# A minibinder against a YdhR family protein

The target is a YdhR family protein from Mycobacteriales, possibly a single domain of it. The binding site spans a helical surface, the loop that follows it and an adjoining strand.

Target sequence: MHAQLITYKPAGIDNDRYAAEFIEPFTEYFAGLDTLVTKVWFGSPDTPVHGGFYVWQNKEAMDAFMSSDAAKDIMSREYITELTSQDWPVNVPSSIRSRGLSEANAV

Starting binder, 64 residues: SNVSKKDRRYINTMIKRYLRHFDDGEITAQETLDKVRDVLADLGVPGEAPVFLAEVEKGIAALQ

In silico complex, binder last:
């Protein structure tokens, strides 16, 4: 399993358009992505930094996403600014013990 | 250059990501250059390598 933190600052788009044009369609995209173990979305309309914490099945799954048309679309949007990505291997036993992962998702 | 505005945003994001991996000691300077070259090939603009790789080399030098 491989963890990823992506952060960015939405700018030049109002909250309703951001929700309708970005949050909603990409929520459905990630919900259908079988190689994604989990994603915690963060940020609210009142906060400048948005993003997600991802757990991928493996590093190859993360790399496939980062080179996908979806990732290229996300990173190319004018209102998605200062996008960064960090990633690390997951400590699986510790994450299960502390309820960050379920045993069913840790295969 | 023949790189679209959208592709340039993606390339710049990936350069920053790979320079961070280099700075963190996860990849070598040569691996950083190779990964950026792969990004350009994937986008169908391998001929842009001299411009972007010169930028990456400056970033590597600044981090050493």
């Amino acid at each position: 399993m491989h963890a990823q933190l992506i952060t960015y600052k939405p700018a030049g788009i109002d909250n309703d358009r951001y929700a309708a044009e970005f949050i909603e369609p990409f929520t459905e995209y990630f919900a259908g992505l079988d190689t994604l173990v989990t994603k915690v979305w963060f940020g609210s309309p009142d906060t400048p930094v948005h993003g997600g914490f991802y757990v991928w099945q493996n590093k190859e799954a993360m790399d496939a996403f980062m080179s996908s048309d979806a990732a290229k679309d996300i990173m190319s949007r004018e209102y998605i600014t200062e996008l960064t990505s960090q990633d690390w291997p997951v400590n699986v036993p510790s994450s299960i013990r502390s309820r960050g992962l379920s045993e069913a998702n840790a295969v | 250059s023949n790189v679209s505005k959208k592709d340039r945003r993606y390339i710049n994001t990936m350069i920053k990501r790979y320079l961070r991996h280099f700075d963190d000691g996860e990849i070598t300077a040569q691996e950083t250059l190779d990964k950026v070259r792969d990004v350009l090939a994937d986008l169908g603009v391998p001929g842009e390598a001299p411009v972007f790789l010169a930028e990456v080399e400056k970033g590597i030098a600044a981090l050493q």

Every structure and binding effect described here is computed, and none has been measured.

The target's helices contribute D63, M66, K72, M75 and S76, its loop runs from R77 to L83, and its strand from T84 to D87. The binder meets them with its first helix and with D42 and L43 from its second. Residues mentioned below belong to the binder if numbered up to 43, and otherwise to the target. Each trial edits the parent sequence, meaning the best design so far.

## The strand and helical surface: binder positions 21, 10 and 20

H21->R, compared with the parent sequence, is predicted to reduce affinity sharply. H21 hydrogen-bonds to the target's D87, and arginine could in principle pair with that acid. Yet the variant has no reliable docked arrangement, so no contacts are available to explain the loss.

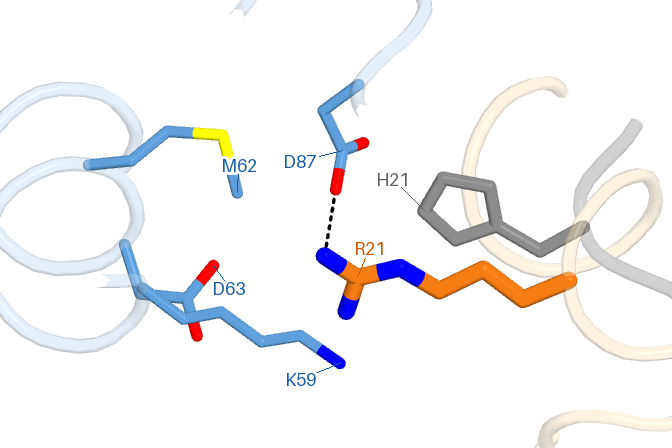
H21->R near target K59, M62, D63 and D87, with the old side chain gray, the new one orange and target residues blue. These views use one predicted model apiece and draw its polar contacts as dashes; the text follows the consensus of the predictions, so the two can differ.

After Y10->Q, the predicted affinity is much lower. Y10 lies against the target's K72 and M75 while hydrogen-bonding to the backbone of M66. Glutamine can form hydrogen bonds but lacks the broad ring, which may be why the binder's placement becomes uncertain.

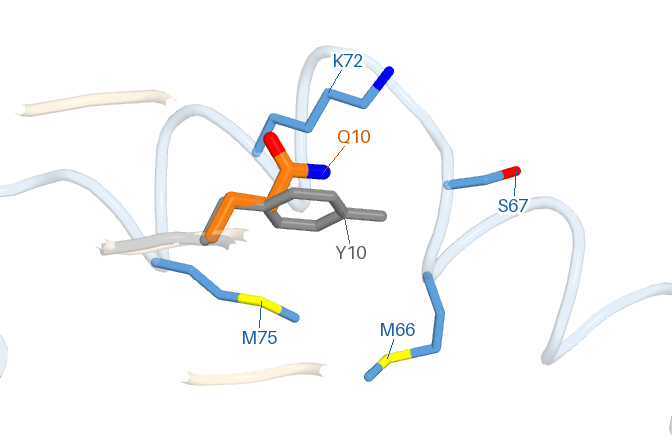
Y10->Q, laid onto the parent's pose, with target M66, S67, K72 and M75.

Introducing Y10->R + R20->K greatly decreases the computed affinity. No dependable complex emerges. Arginine puts a positive charge near the target's K72, a plausible problem, but R20, which rests on Q86, changes too, so the blame cannot be assigned.

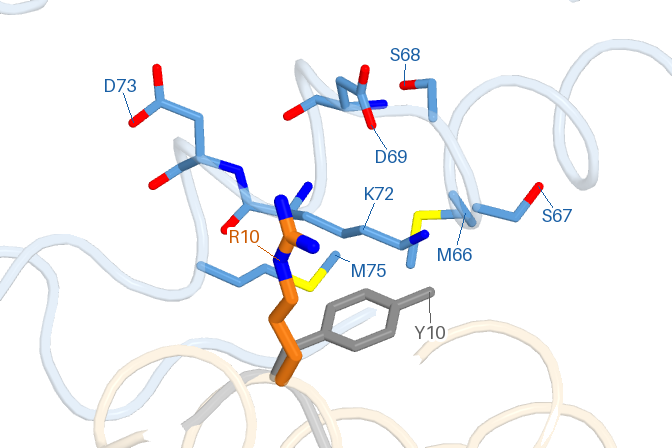
Y10->R, laid onto the parent's pose, with target M66, K72, M75 and nearby residues.

Computationally, the binder carrying H21->K binds more favorably than the parent sequence. The hydrogen bond to the target's D87 becomes a salt bridge, although R17 loses its contacts with D63 and S85. Since arginine fares so differently, lysine's slimmer tip probably matters alongside its charge. K21 is carried forward.

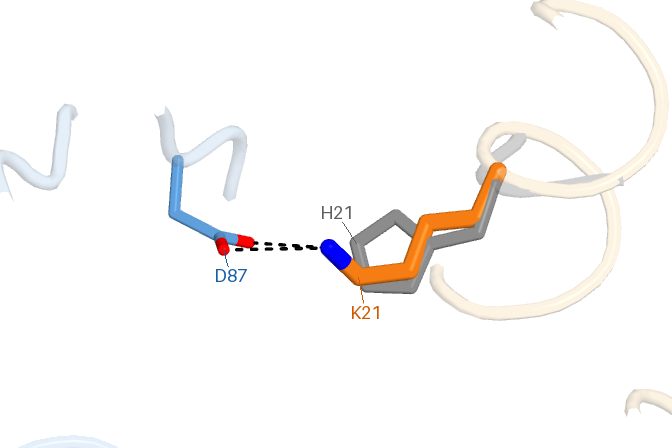
H21->K beside target D87.

According to the prediction, K21->A makes the binder worse at holding the target. Alanine has no lasting contact, and the salt bridge to D87 disappears. Contacts also shift around K6, R9, M14 and R17, but the missing charge pair is the simplest explanation.

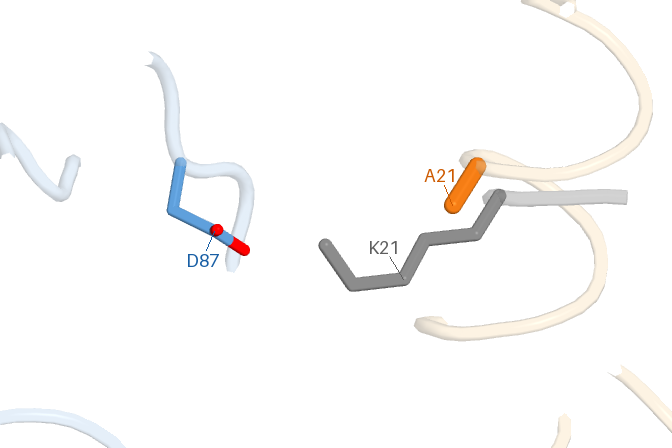
K21->A beside target D87.

## The methionines and the loop: around binder positions 13 and 9

T13->F is predicted to enhance affinity relative to the parent sequence. Threonine touches only the target's M75, whereas phenylalanine reaches M66, M75, L83, T84 and S85. The ring appears to cover a partly hydrophobic patch between helix and strand that threonine is too short to span. F13 joins the parent sequence.

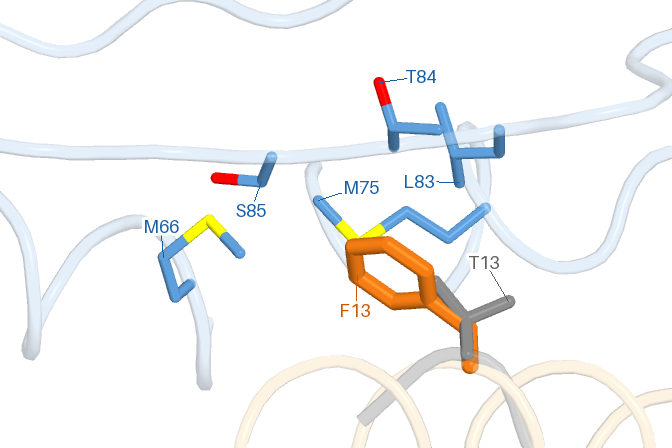
T13->F among target M66, M75, L83, T84 and S85.

After R9->Y, the modelled affinity is far lower. R9 hydrogen-bonds to the target's backbone at S76, R77 and I80, while tyrosine merely leans on M75. Backbone carbonyls suit a flexible, positively charged donor, which likely explains the loss. A new salt bridge from E26 to the target's K59 does not compensate.

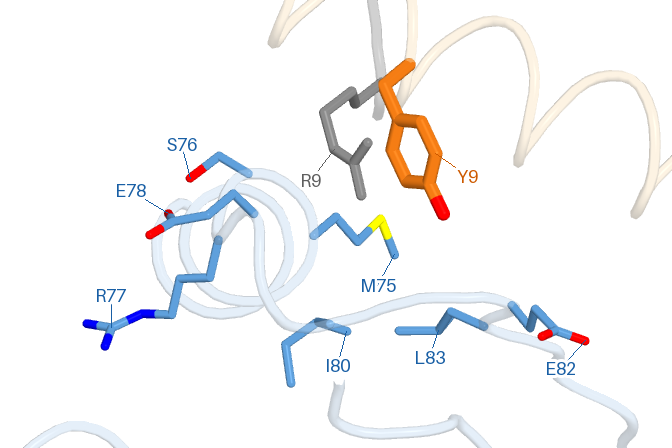
R9->Y with target M75, S76, R77, E78, I80 and their neighbors.

Introducing K6->Q + R9->K leaves the predicted affinity about the same. Q6 rests on the target's S76 as K6 does, and K9 keeps the backbone hydrogen bonds to R77 and I80. Lysine seems to preserve the essentials of arginine's role. With no gain, neither edit is kept.

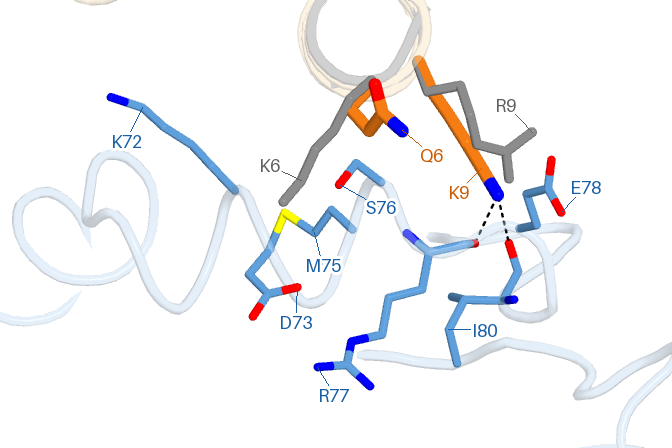
K6->Q + R9->K with target K72, S76, R77, E78 and I80.

In the calculation, the binder carrying Y10->H binds much less favorably than the parent sequence. It has no well-defined position on the target. Histidine is aromatic but shorter, so it probably cannot both cover M75 and reach the M66 backbone as tyrosine does.

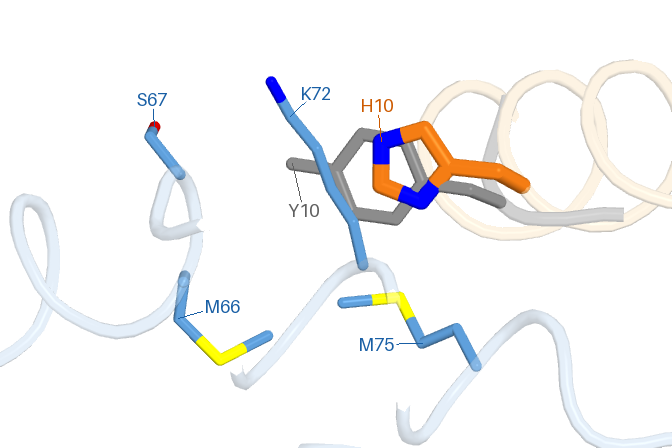
Y10->H with target M66, S67, K72 and M75.

The prediction is that F13->G + L43->E weakens the binder's hold. Glycine only grazes the target's M75, giving up the ring's broad contact, and it tends to destabilize helices. E43 stays against K72 and adds a salt bridge to it. Losing the ring is the likelier cause, though neither edit is tested alone.

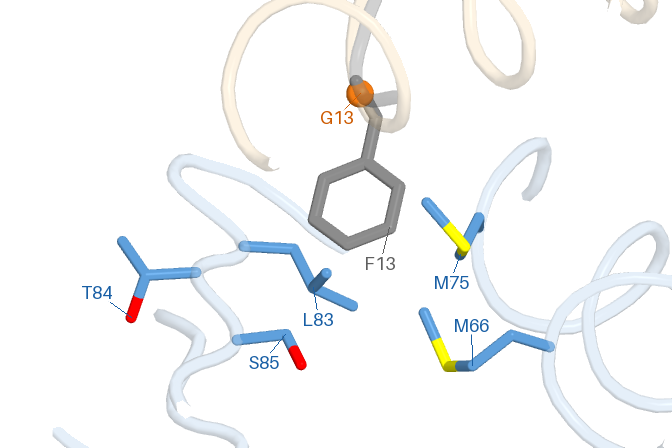
F13->G with target M66, M75, L83, T84 and S85.

F13->H + M14->K, compared with the parent sequence, is expected to cut affinity severely. The complex cannot be placed with confidence. F13 covers the target's M66, M75 and L83, and M14 brushes M66. Both replacements bring polarity to this greasy surface, so either could be responsible.

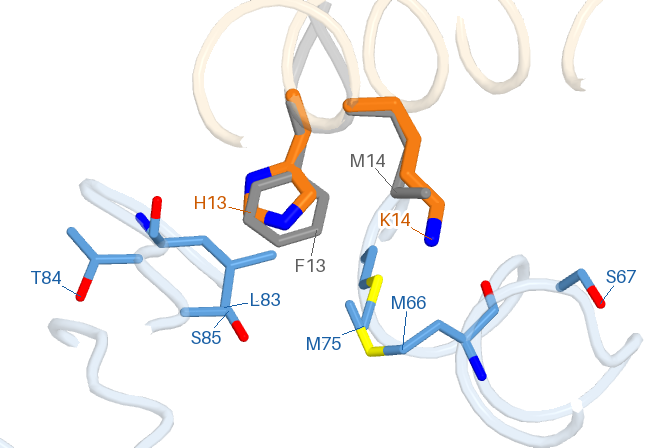
F13->H + M14->K, laid onto the parent's pose, with target M66, M75, L83 and S85.

After F13->Y + E26->D, the predicted affinity is higher. Y13 gives up the target's M66, T84 and S85 but keeps M75 and L83, and its hydroxyl adds hydrogen bonds to the I80 and E82 backbone. E26 sits near the like-charged D87, whereas the shorter D26 makes no persistent contact. Added bonding and reduced repulsion could both contribute, and both edits are carried forward.

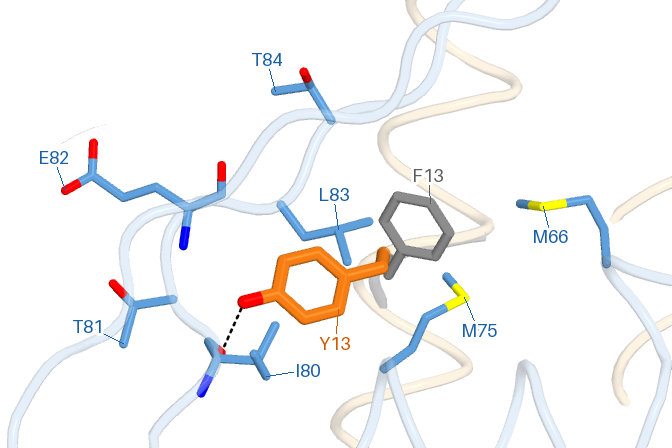
F13->Y with target M66, M75, I80, E82 and L83.

## From strand to loop along the binder's first helix

Introducing R17->N leaves the computed affinity essentially unchanged. R17 lies on the target's M66, hydrogen-bonds to S85 and forms a salt bridge with D87, while asparagine just skims M66 and S85. Those contacts apparently add little overall, perhaps because K21 also pairs with D87. R17 stays.

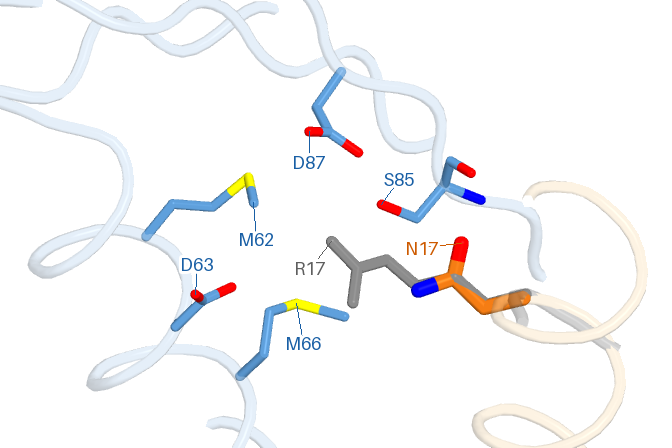
R17->N with target M62, D63, M66, S85 and D87.

Computationally, the binder carrying K21->E binds less well than the parent sequence. The salt bridge to the target's D87 gives way to two negative charges close together, which presumably repel. R17 also leaves S85 and D87 to pair with D63.

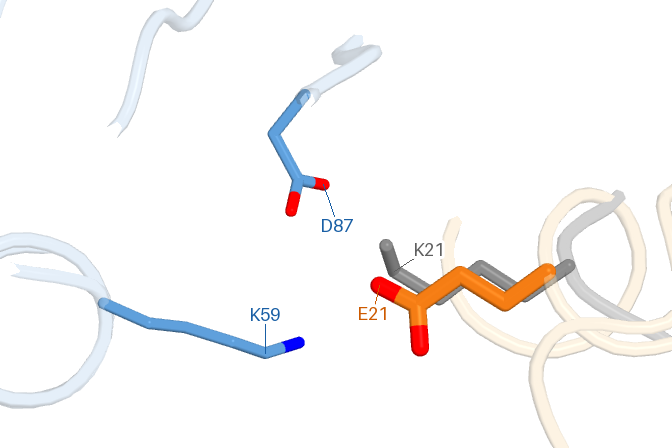
K21->E with target K59 and D87.

According to the prediction, R9->I + M14->A makes the binder far worse at holding the target. No trustworthy complex is found. Isoleucine cannot supply R9's side-chain hydrogen bonds, and alanine offers little to replace M14's contact with the target's M66 and M75. Their separate costs are unknown.

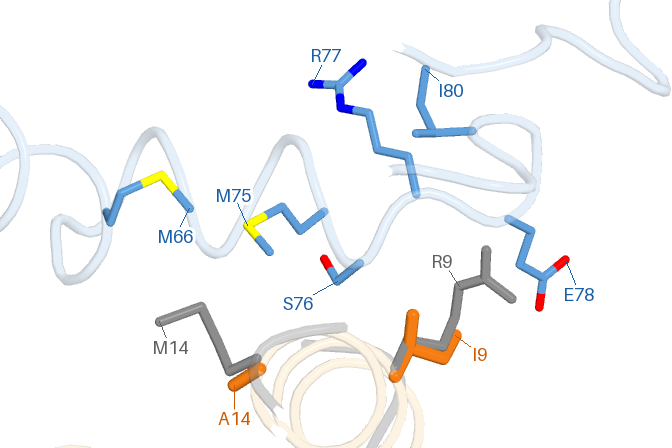
R9->I + M14->A, laid onto the parent's pose, with target M66, M75, S76, R77 and I80.

Y13->M is predicted to reduce affinity greatly relative to the parent sequence. Methionine still touches the target's M75 and L83, but the hydrogen bonds to I80 and E82 vanish, and M14 loses M75. Hydrophobic contact alone seems insufficient to replace tyrosine's rigid ring and hydroxyl.

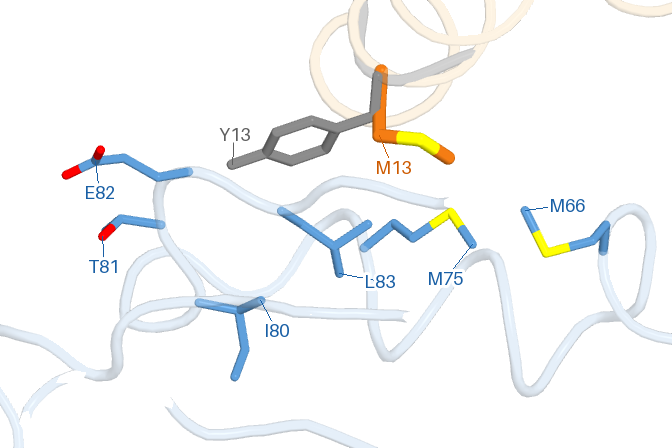
Y13->M with target M66, M75, I80, E82 and L83.

After R17->H, the modelled affinity is about the same. Histidine keeps the contact with the target's M66 and the hydrogen bond to S85, but not the salt bridge to D87. This again suggests a tolerant position, and the parent sequence is retained.

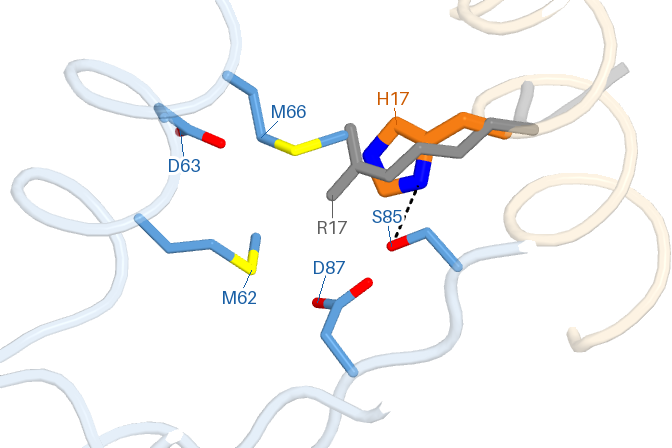
R17->H with target M62, D63, M66, S85 and D87.

Introducing Y13->L + D42->N sharply decreases the predicted affinity. Leucine reaches only the target's M75, losing L83 and the loop hydrogen bonds, while neutral N42 loses the salt bridge to K72. The methionine trial suggests that removing tyrosine could suffice, leaving the cost of N42 unresolved.

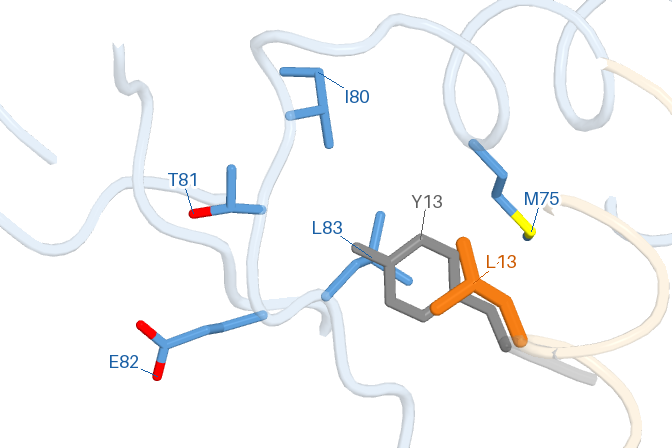
Y13->L with target M75, I80, T81, E82 and L83.

## The whole interface

The best design carries T13->Y + H21->K + E26->D. It is predicted to bind far better than the starting binder, with a confidently modelled interface.

Final sequence: SNVSKKDRRYINYMIKRYLRKFDDGDITAQETLDKVRDVLADLGVPGEAPVFLAEVEKGIAALQ

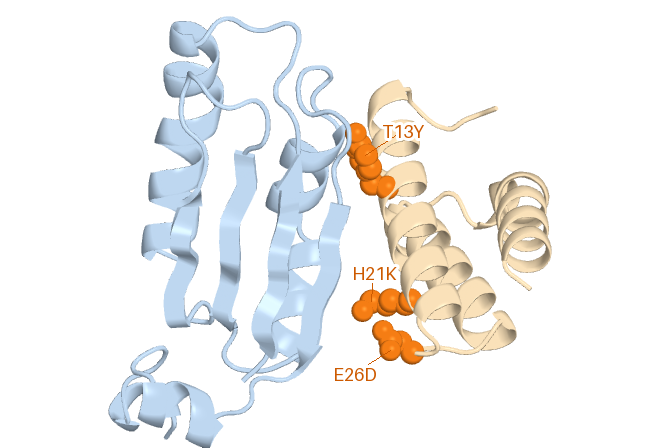
The final complex, with the target pale blue, the binder pale orange and the side chains that differ from the start as orange spheres.

The predictions favor tyrosines at binder positions 10 and 13, each combining contact on the target's M75 with hydrogen bonding to its backbone. Phenylalanine also serves at 13, but methionine is a poor substitute, as are glutamine and histidine at 10. Position 9 favors a long, positive donor, arginine or apparently lysine, for the backbone around R77 and I80. Position 21 favors lysine opposite D87.

Position 17 tolerates asparagine or histidine, and position 6 appears to accept glutamine. M14 on the target's methionines, D26 in the binder's loop, and D42 and L43 against K72 are reasonable to keep, although none is tested alone. The predictions argue against removing either aromatic ring, placing tyrosine at 9, or putting alanine, glutamate or arginine at 21.